Designing a minibinder against GrdX

The target is the GrdX protein from Dethiosulfovibrio.

Target sequence: MIVVTNNEKTRDSLPMAQWVDGTALDVLDEVESMLRTGYGLVSAPLSANNRLNRSPYRSIILGKQGTWSGDDLELVDKARAFLKSQRIVQDSSADVDYRWIDADLAKTAWDEGMKLGLQRRDPKGAPHE

Starting binder sequence: SEAEKKSARFRKLYKELMKEEREKLREARKNGADEKALAKIRAEYGNKIDALFDEFYPGEDDN

Structure prediction before any mutation:
């Protein structure tokens, strides 16, 4: 698994990161690029909480187990459209907490993804390696 | 620092809300809740998170 992130706290707290020096939209663009090379989504590209979706920080977990479904790309397209319609938080005194929340959610998703990987030793699907 | 104490208190309350939401969602699924009922629970906690941000960072959300 790898985390695609613009959040330094997430990058420094997880063992494998793809750094994105940019906005949350730039993170989504890198995710799309990696999905097209055979990665699959492990975590959702949008939060269920709209306040958190306006965070300047975004961390998305990808697995090396590719998916053949167009659903992952469609989810990213929907997330991009939503973020373009939103005003991302800027210059907030809450910045450190947005950063912490994003890193905490990423850690949770990473730990859940590792559990699923331990339960699924023999994934089915198209060859990726 | 005072900002660090504020953040620590915010984070504690945030985690308590997330724990409550997870517990409510788990119980609702056990009781056969449909997606509409689950969405109501998520919206309830979304409102509580918004209120938490407003309490700790008043006037910072223009939208």
């Amino acid at each position: 698994m790898i985390v695609v992130t613009n959040n330094e706290k997430t990058r420094d707290s997880l063992p494998m990161a793809q750094w994105v020096d940019g906005t949350a939209l730039d993170v989504l663009d890198e995710v799309e690029s990696m999905l097209r090379t055979g990665y699959g989504l492990v975590s959702a590209p949008l939060s269920a909480n709209n306040r958190l979706n306006r965070s300047p920080y975004r961390s998305i977990i990808l697995g090396k187990q590719g998916t053949w479904s167009g659903d992952d790309l469609e989810l990213v397209d929907k997330a991009r459209a939503f973020l373009k319609s939103q005003r991302i938080v800027q210059d907030s005194s809450a910045d450190v907490d947005y950063r912490w929340i994003d890193a905490d959610l990423a850690k949770t998703a990473w730990d859940e993804g590792m559990k699923l990987g331990l339960q699924r030793r023999d994934p089915k699907g198209a060859p990726h390696e | 620092s005072e900002a660090e104490k504020k953040s620590a208190r915010f984070r504690k309350l945030y985690k308590e809300l997330m724990k409550e939401e997870r517990e409510k969602l788990r119980e609702a699924r056990k009781n056969g809740a449909d997606e509409k009922a689950l969405a109501k629970i998520r919206a309830e906690y979304g409102n509580k998170i918004d209120a938490l941000f407003d309490e700790f960072y008043p006037g910072e959300d223009d939208n």

All structures and binding outcomes described here are predicted by computation rather than measured in a laboratory.

1. What does E60N do in the binder's C-terminal loop? The calculation disfavors it. Glu60 hydrogen-bonds to the target's Ser92 and Ser93, whereas the shorter, neutral asparagine contacts target residues Arg54, Val89 and Asp91 instead. The binder's Tyr57 also stops resting against Ser93. The new contacts apparently do not make up for the old ones, and the starting design remains the parent sequence, on which the next variant is built.

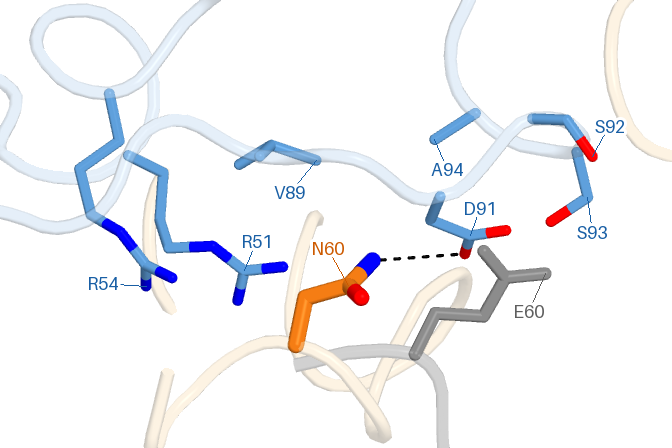
The E60N edit near target residues including Arg54, Asp91, Ser92 and Ser93, with the old side chain in gray, the new one in orange and the target's residues in blue. Throughout, dashed lines are the polar contacts of just the one model drawn; only those that persist from model to model count as bonds in the text.

2. How does F10I+R42V fare, with an edit in each helix? The calculation is about indifferent, so neither edit is kept. In the first helix, Phe10 lies against the target's Asp97 and Ile101, and the smaller isoleucine reaches only Asp97. In the second, Val42 settles against the target's Ala48, which Arg42 only grazes. A small loss may offset a small gain, or neither may matter much.

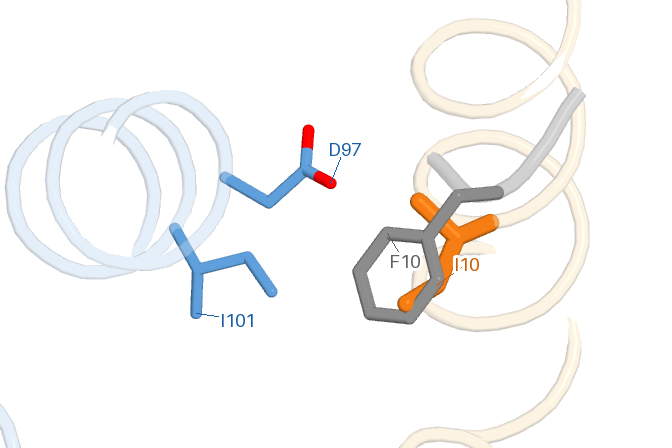
The F10I edit beside the target's Asp97 and Ile101.

3. What happens with F10R+G46I? This variant is strongly disfavored, and the calculation cannot place it reliably on the target. Arginine puts a charge where the binder's Phe10 meets the target's hydrophobic Ile101. Isoleucine adds a branched side chain in the second helix, where Gly46 brushes the target's Asn49. Either could upset the fit, but their effects cannot be separated.

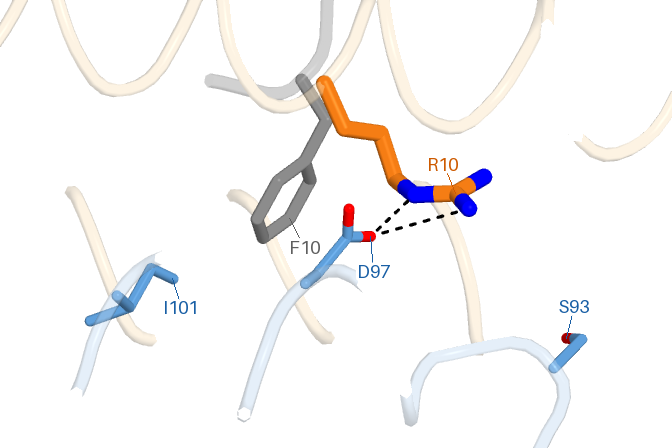
The F10R edit with target residues Ser93, Asp97 and Ile101.

4. Does R11Q, in the first helix, make a difference? Yes, it is favored by the calculation. Arg11 forms a salt bridge with the target's Asp97 and a hydrogen bond to the backbone of its Val96. Glutamine gives these up but hydrogen-bonds to Asp97 and the target's Trp100, while still lying against that ring. The binder's Tyr57 also gains packing against Asp97. A shorter amide, able to both donate and accept hydrogen bonds, seems to suit this spot, and R11Q joins the parent sequence.

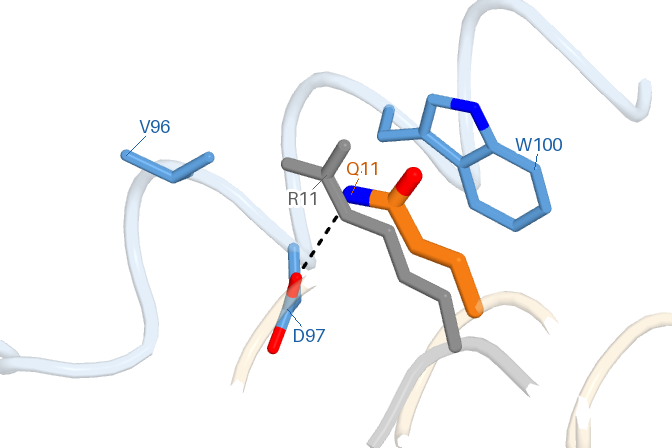
The R11Q edit alongside Val96, Asp97 and Trp100 of the target.

5. What comes of adding a hydroxyl group with F56Y? The variant is neither favored nor disfavored. Position 56, at the end of the binder's second helix, makes no lasting contact with the target as either phenylalanine or tyrosine, which probably explains the indifference. The parent sequence keeps Phe56.

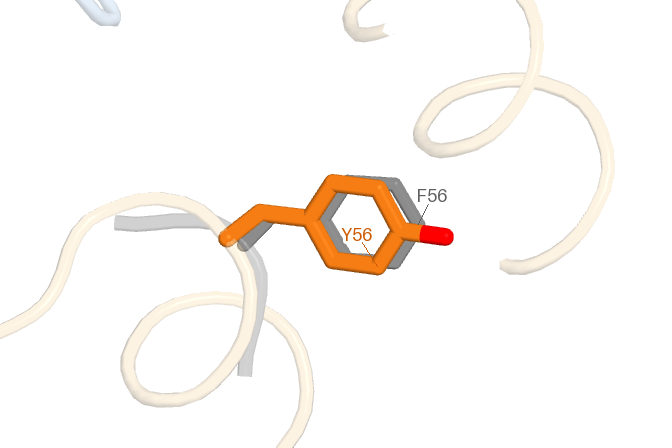
The F56Y edit, with no target residue near enough to be drawn.

6. How does the loop respond to E60L+N63P? The calculation has no real preference, and the parent sequence stays as it is. Leu60 trades hydrogen bonds to the target's Ser92 and Ser93 for hydrophobic contact with its Val89. Pro63, like the asparagine it replaces, only skims the target's Arg87. The serine bonds thus look replaceable here, so their loss may not be the whole explanation for E60N.

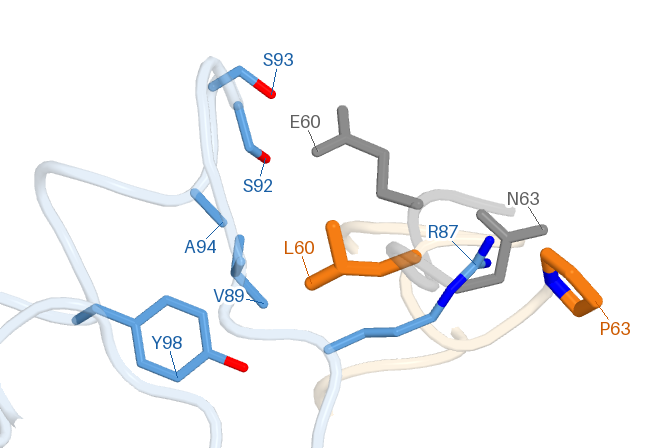
The E60L+N63P edits among target residues including Arg87, Val89, Ser92 and Ser93.

7. What is the effect of F53V+E60K? The calculation disfavors the pair heavily and finds no dependable bound arrangement. In the parent sequence, Phe53 reaches from the second helix to the target's Arg51, Leu52, Tyr98 and Ile101, a patch that valine is probably too small to cover. Lys60 also reverses a charge in a loop that runs near target arginines. Both are plausible causes, and this variant does not distinguish them.

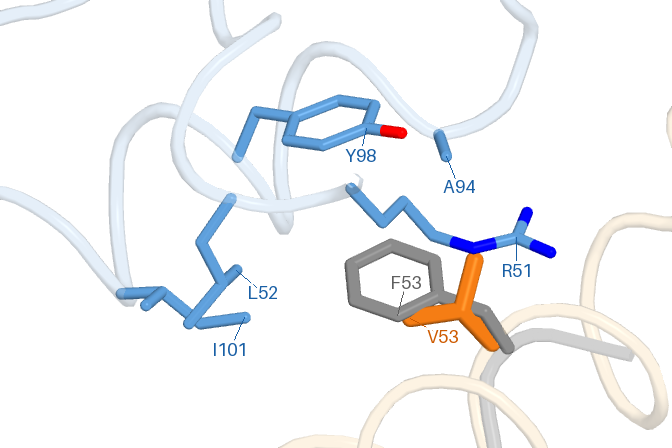
The F53V edit, laid onto the earlier design's pose, with target residues including Arg51, Leu52, Tyr98 and Ile101.

8. Where does S7T+D61W lead? It is disfavored by the calculation and dropped. Ser7, in the first helix, hydrogen-bonds to the target's Asp97, but threonine makes only glancing contact there despite keeping a hydroxyl. In the loop, Trp61 spreads over the target's Asn50, Arg51 and Arg54, where Asp61 hardly reaches Arg54. The added packing may be outweighed by the lost hydrogen bond, or by removing a negative charge near the arginines.

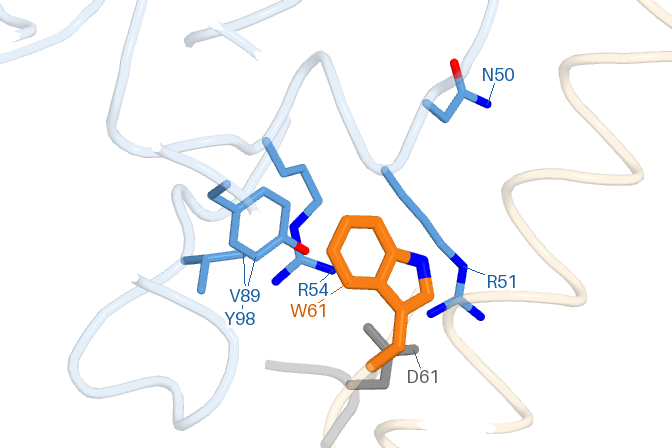
The D61W edit with target residues including Asn50, Arg51 and Arg54.

9. What does the calculation make of E23D+G46A? It favors the variant, and both edits enter the parent sequence. Position 23, in the first helix, has no persistent target contact before or after. Gly46 meets the target's Asn49 through a backbone hydrogen bond, and alanine supplies a methyl group that nestles against that residue. Alanine also generally stabilizes helices better than glycine, although this pair alone cannot show which edit is responsible.

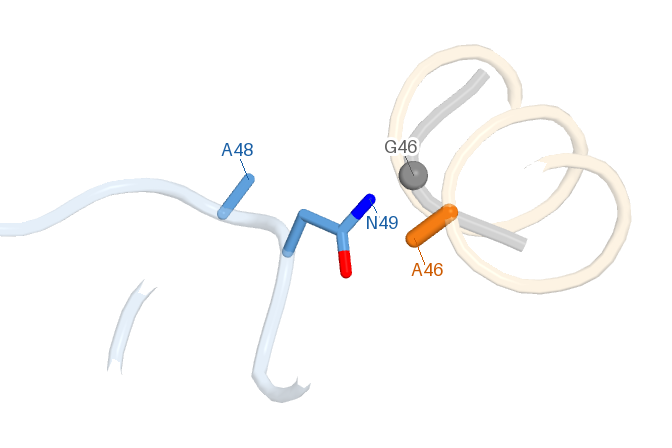
The G46A edit next to the target's Ala48 and Asn49.

10. What follows from Y57T+E60R in the loop? The variant is disfavored by a wide margin, with no trustworthy model of the complex. The binder's Tyr57 lies along the target's Ser93, Ala94 and Asp97 and hydrogen-bonds to Asp97, a reach that threonine is unlikely to match. Arg60 meanwhile replaces the acidic partner of the target's Ser92 and Ser93 with a long, positive side chain. Either edit could dislodge the loop.

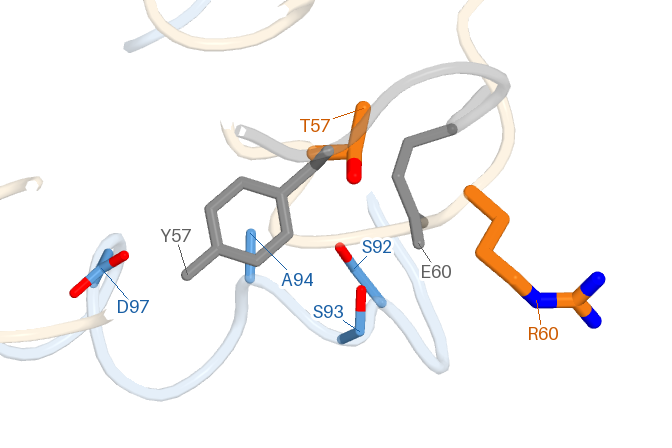
The Y57T+E60R edits, laid onto the earlier design's pose, with the target's Ser92, Ser93, Ala94 and Asp97.

11. How does Y14Q+E60D compare with the parent sequence? It is strongly disfavored, and its position on the target is uncertain. Tyr14, in the first helix, rests on the target's Trp100 and Ile101, a nonpolar surface that glutamine would probably suit poorly. Asp60 keeps the loop's charge but may be too short to reach the target's Ser92 and Ser93. Without a reliable structure, both explanations remain guesses.

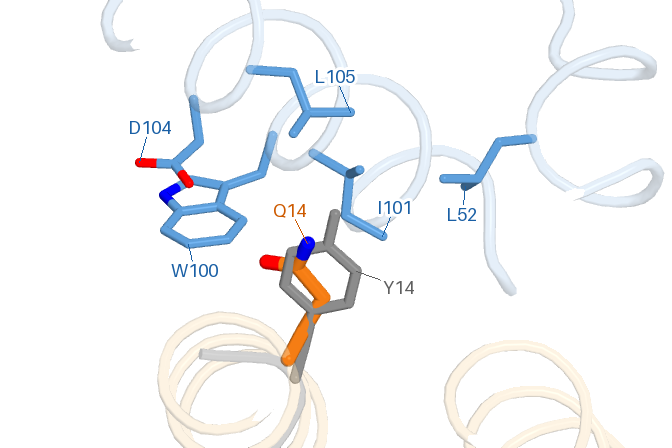
The Y14Q edit facing target residues including Trp100, Ile101 and Leu105.

12. And what about Y14V+D62A? The calculation favors this pair, and both edits are carried forward. Valine keeps contact with the target's Trp100 and Ile101. Farther along the first helix, Met18 now meets the target's Trp100 and Leu105, and Arg22 reaches its Thr108, perhaps because the smaller side chain lets the helix settle differently. In the loop, Ala62 loses a salt bridge to the target's Arg51 but retains a backbone hydrogen bond to its Arg54. The gain comes despite other losses: the binder's Phe10 leaves Ile101, its Gln11 no longer hydrogen-bonds to Trp100, and its Glu60 lets go of the target's Ser92.

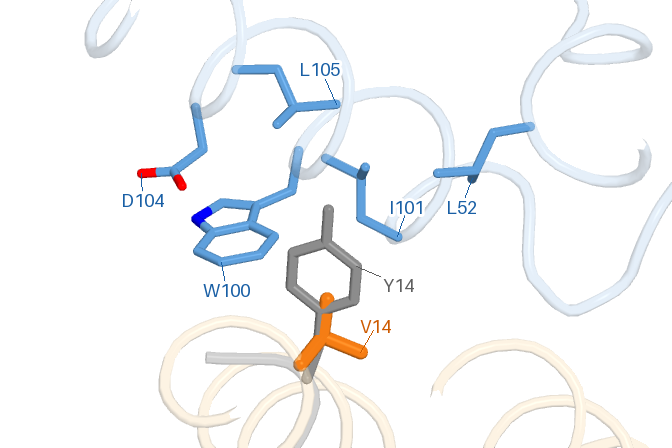
The Y14V edit with the target's Leu52, Trp100, Ile101, Asp104 and Leu105.

13. What happens when Q11R restores the original arginine? The reversal is disfavored. Arg11 regains its salt bridge with the target's Asp97 and still lies against its Trp100, but the binder's Val14 and Met18 both lose contact with that ring. The binder's Ala46 also loses its backbone hydrogen bond to the target's Asn49. Glutamine stays, apparently because it is more compatible with the surrounding packing.

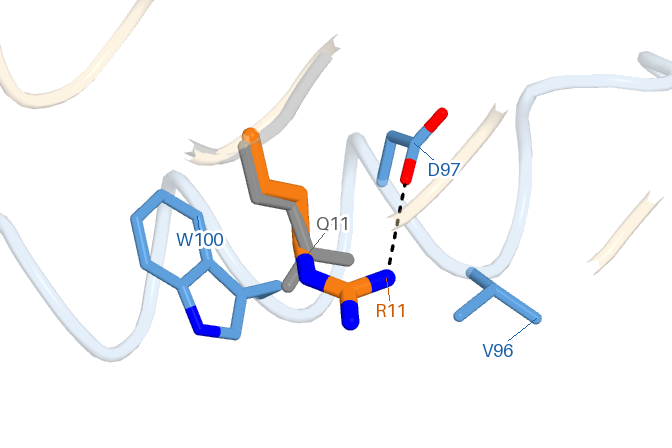
The Q11R edit near target residues Val96, Asp97 and Trp100.

14. Does it matter if A46G takes the methyl group away again? It does, as the calculation disfavors the edit. Glycine keeps the backbone hydrogen bond to the target's Asn49 but loses the packing against it, and the binder's Asn63 loses contacts with the target's Asn50 and Arg51. This single edit shows that Ala46 contributes in its own right, and it remains in the parent sequence.

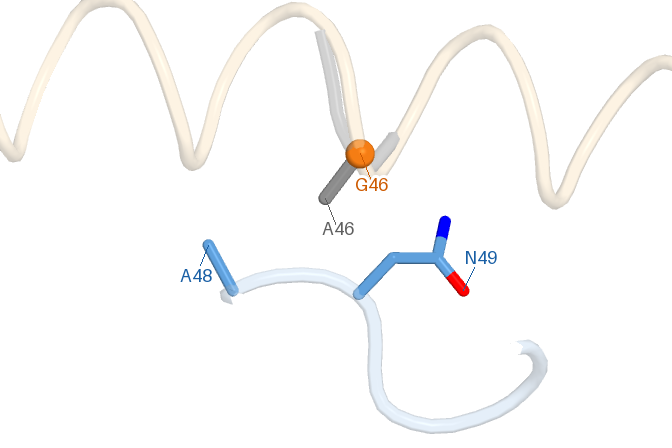
The A46G edit beside Ala48 and Asn49 of the target.

15. How do the aromatic swaps F10Y+Y57W turn out? They are sharply disfavored, and no convincing placement of the binder emerges. Both Phe10 and Tyr57 sit against the target's Asp97. Tryptophan at 57 is bulkier and lacks the hydroxyl that tyrosine offers that aspartate, while tyrosine at 10 adds a polar group nearby. The region may be sensitive to exact shape, though neither edit can be blamed individually.

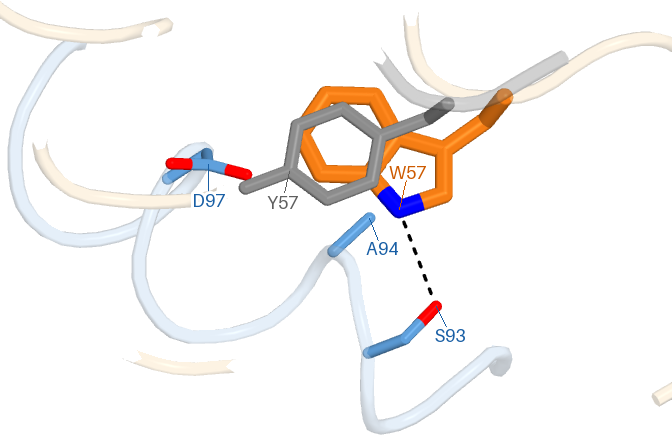
The Y57W edit with the target's Ser93, Ala94 and Asp97.

16. What does A46N+D50T do in the second helix? The calculation strongly disfavors it. Asn46 adds hydrogen bonds to the target's Asn49 and the backbone of its Asn50, but Thr50 cannot replace the salt bridge from Asp50 to the target's Arg51. Despite some new contacts elsewhere, the binder's Val14 and Met18 come away from the target's Trp100, and its Phe53 from the target's Ile101. Extra polar contacts seem a poor exchange for that charge pair and hydrophobic packing.

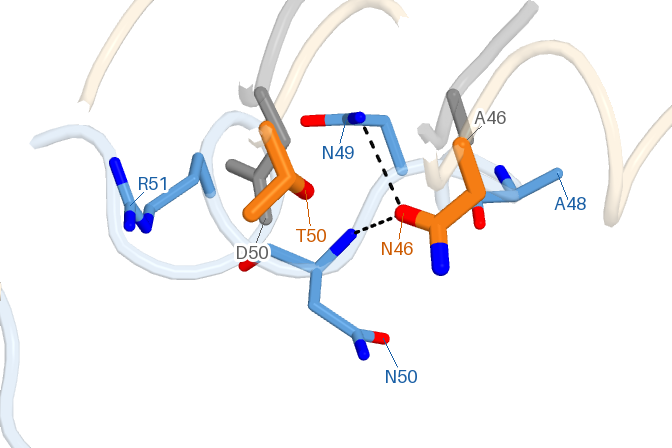
The A46N+D50T edits along target residues Ala48, Asn49, Asn50 and Arg51.

17. What is the result of V14L+R42K? The variant is heavily disfavored and is not kept. Leu14 touches the target's Ile101 but no longer its Trp100, while Lys42 gains contact with its Ala48. The binder's Arg22 and Phe53 lose the target's Thr108 and Ile101, respectively, and its Ala46 loses the hydrogen bond to the target's Asn49. The longer leucine may shift the helices, but other contacts form too, and the size of the penalty is not fully explained.

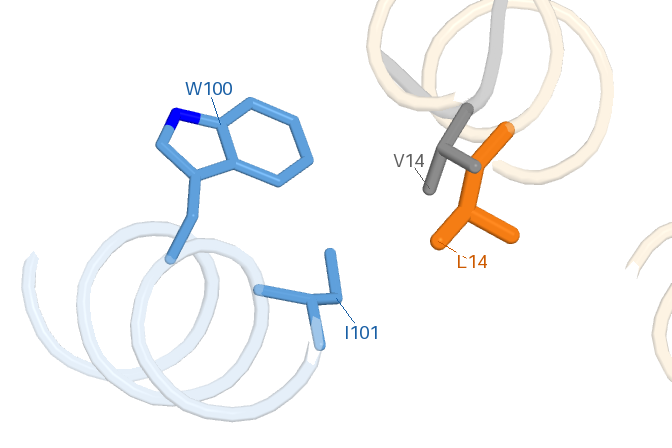
The V14L edit beside the target's Trp100 and Ile101.

The best design is variant 12, which carries R11Q+Y14V+E23D+G46A+D62A. The calculation strongly favors it over the start and models its interface with confidence.

Final binder sequence: SEAEKKSARFQKLVKELMKEERDKLREARKNGADEKALAKIRAEYANKIDALFDEFYPGEDAN

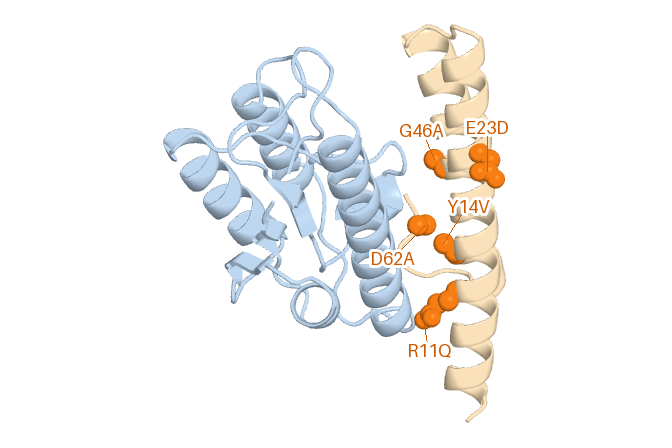
The whole final complex, with the target in pale blue, the binder in pale orange and the side chains that differ from the start as orange spheres.

The predictions favor a binder that covers GrdX's hydrophobic surface with closely fitting side chains. In the best design, the binder's compact Val14 and flexible Met18 together cover the target's Trp100, Ile101 and Leu105, while its aromatic Phe53 sits among the target's Arg51, Leu52, Tyr98 and Ile101. The clearest preferences, each isolated by a single edit, include glutamine over arginine at binder position 11 and alanine over glycine at 46.

Around this core, the favored design surrounds the target's Asp97 with neutral hydrogen-bond donors, the binder's Ser7, Gln11 and Tyr57. Its acidic Asp50 and Asp54 pair with the target's Arg51, and its Lys15 with the target's Asp104, although positions 15 and 54 are never varied.

The predictions argue against asparagine at binder position 60. They also disfavor variants that shrink Phe53, replace Tyr57, Asp50 or Ser7, put glutamine or leucine at 14, exceed alanine's size at 46, or place a positive charge at 10 or 60. Those warnings come from paired edits, so each is provisional. Overall, the calculation appears to reward keeping the hydrophobic patch covered and the target's Asp97 and Arg51 partnered more than it rewards extra bulk or extra hydrogen bonds.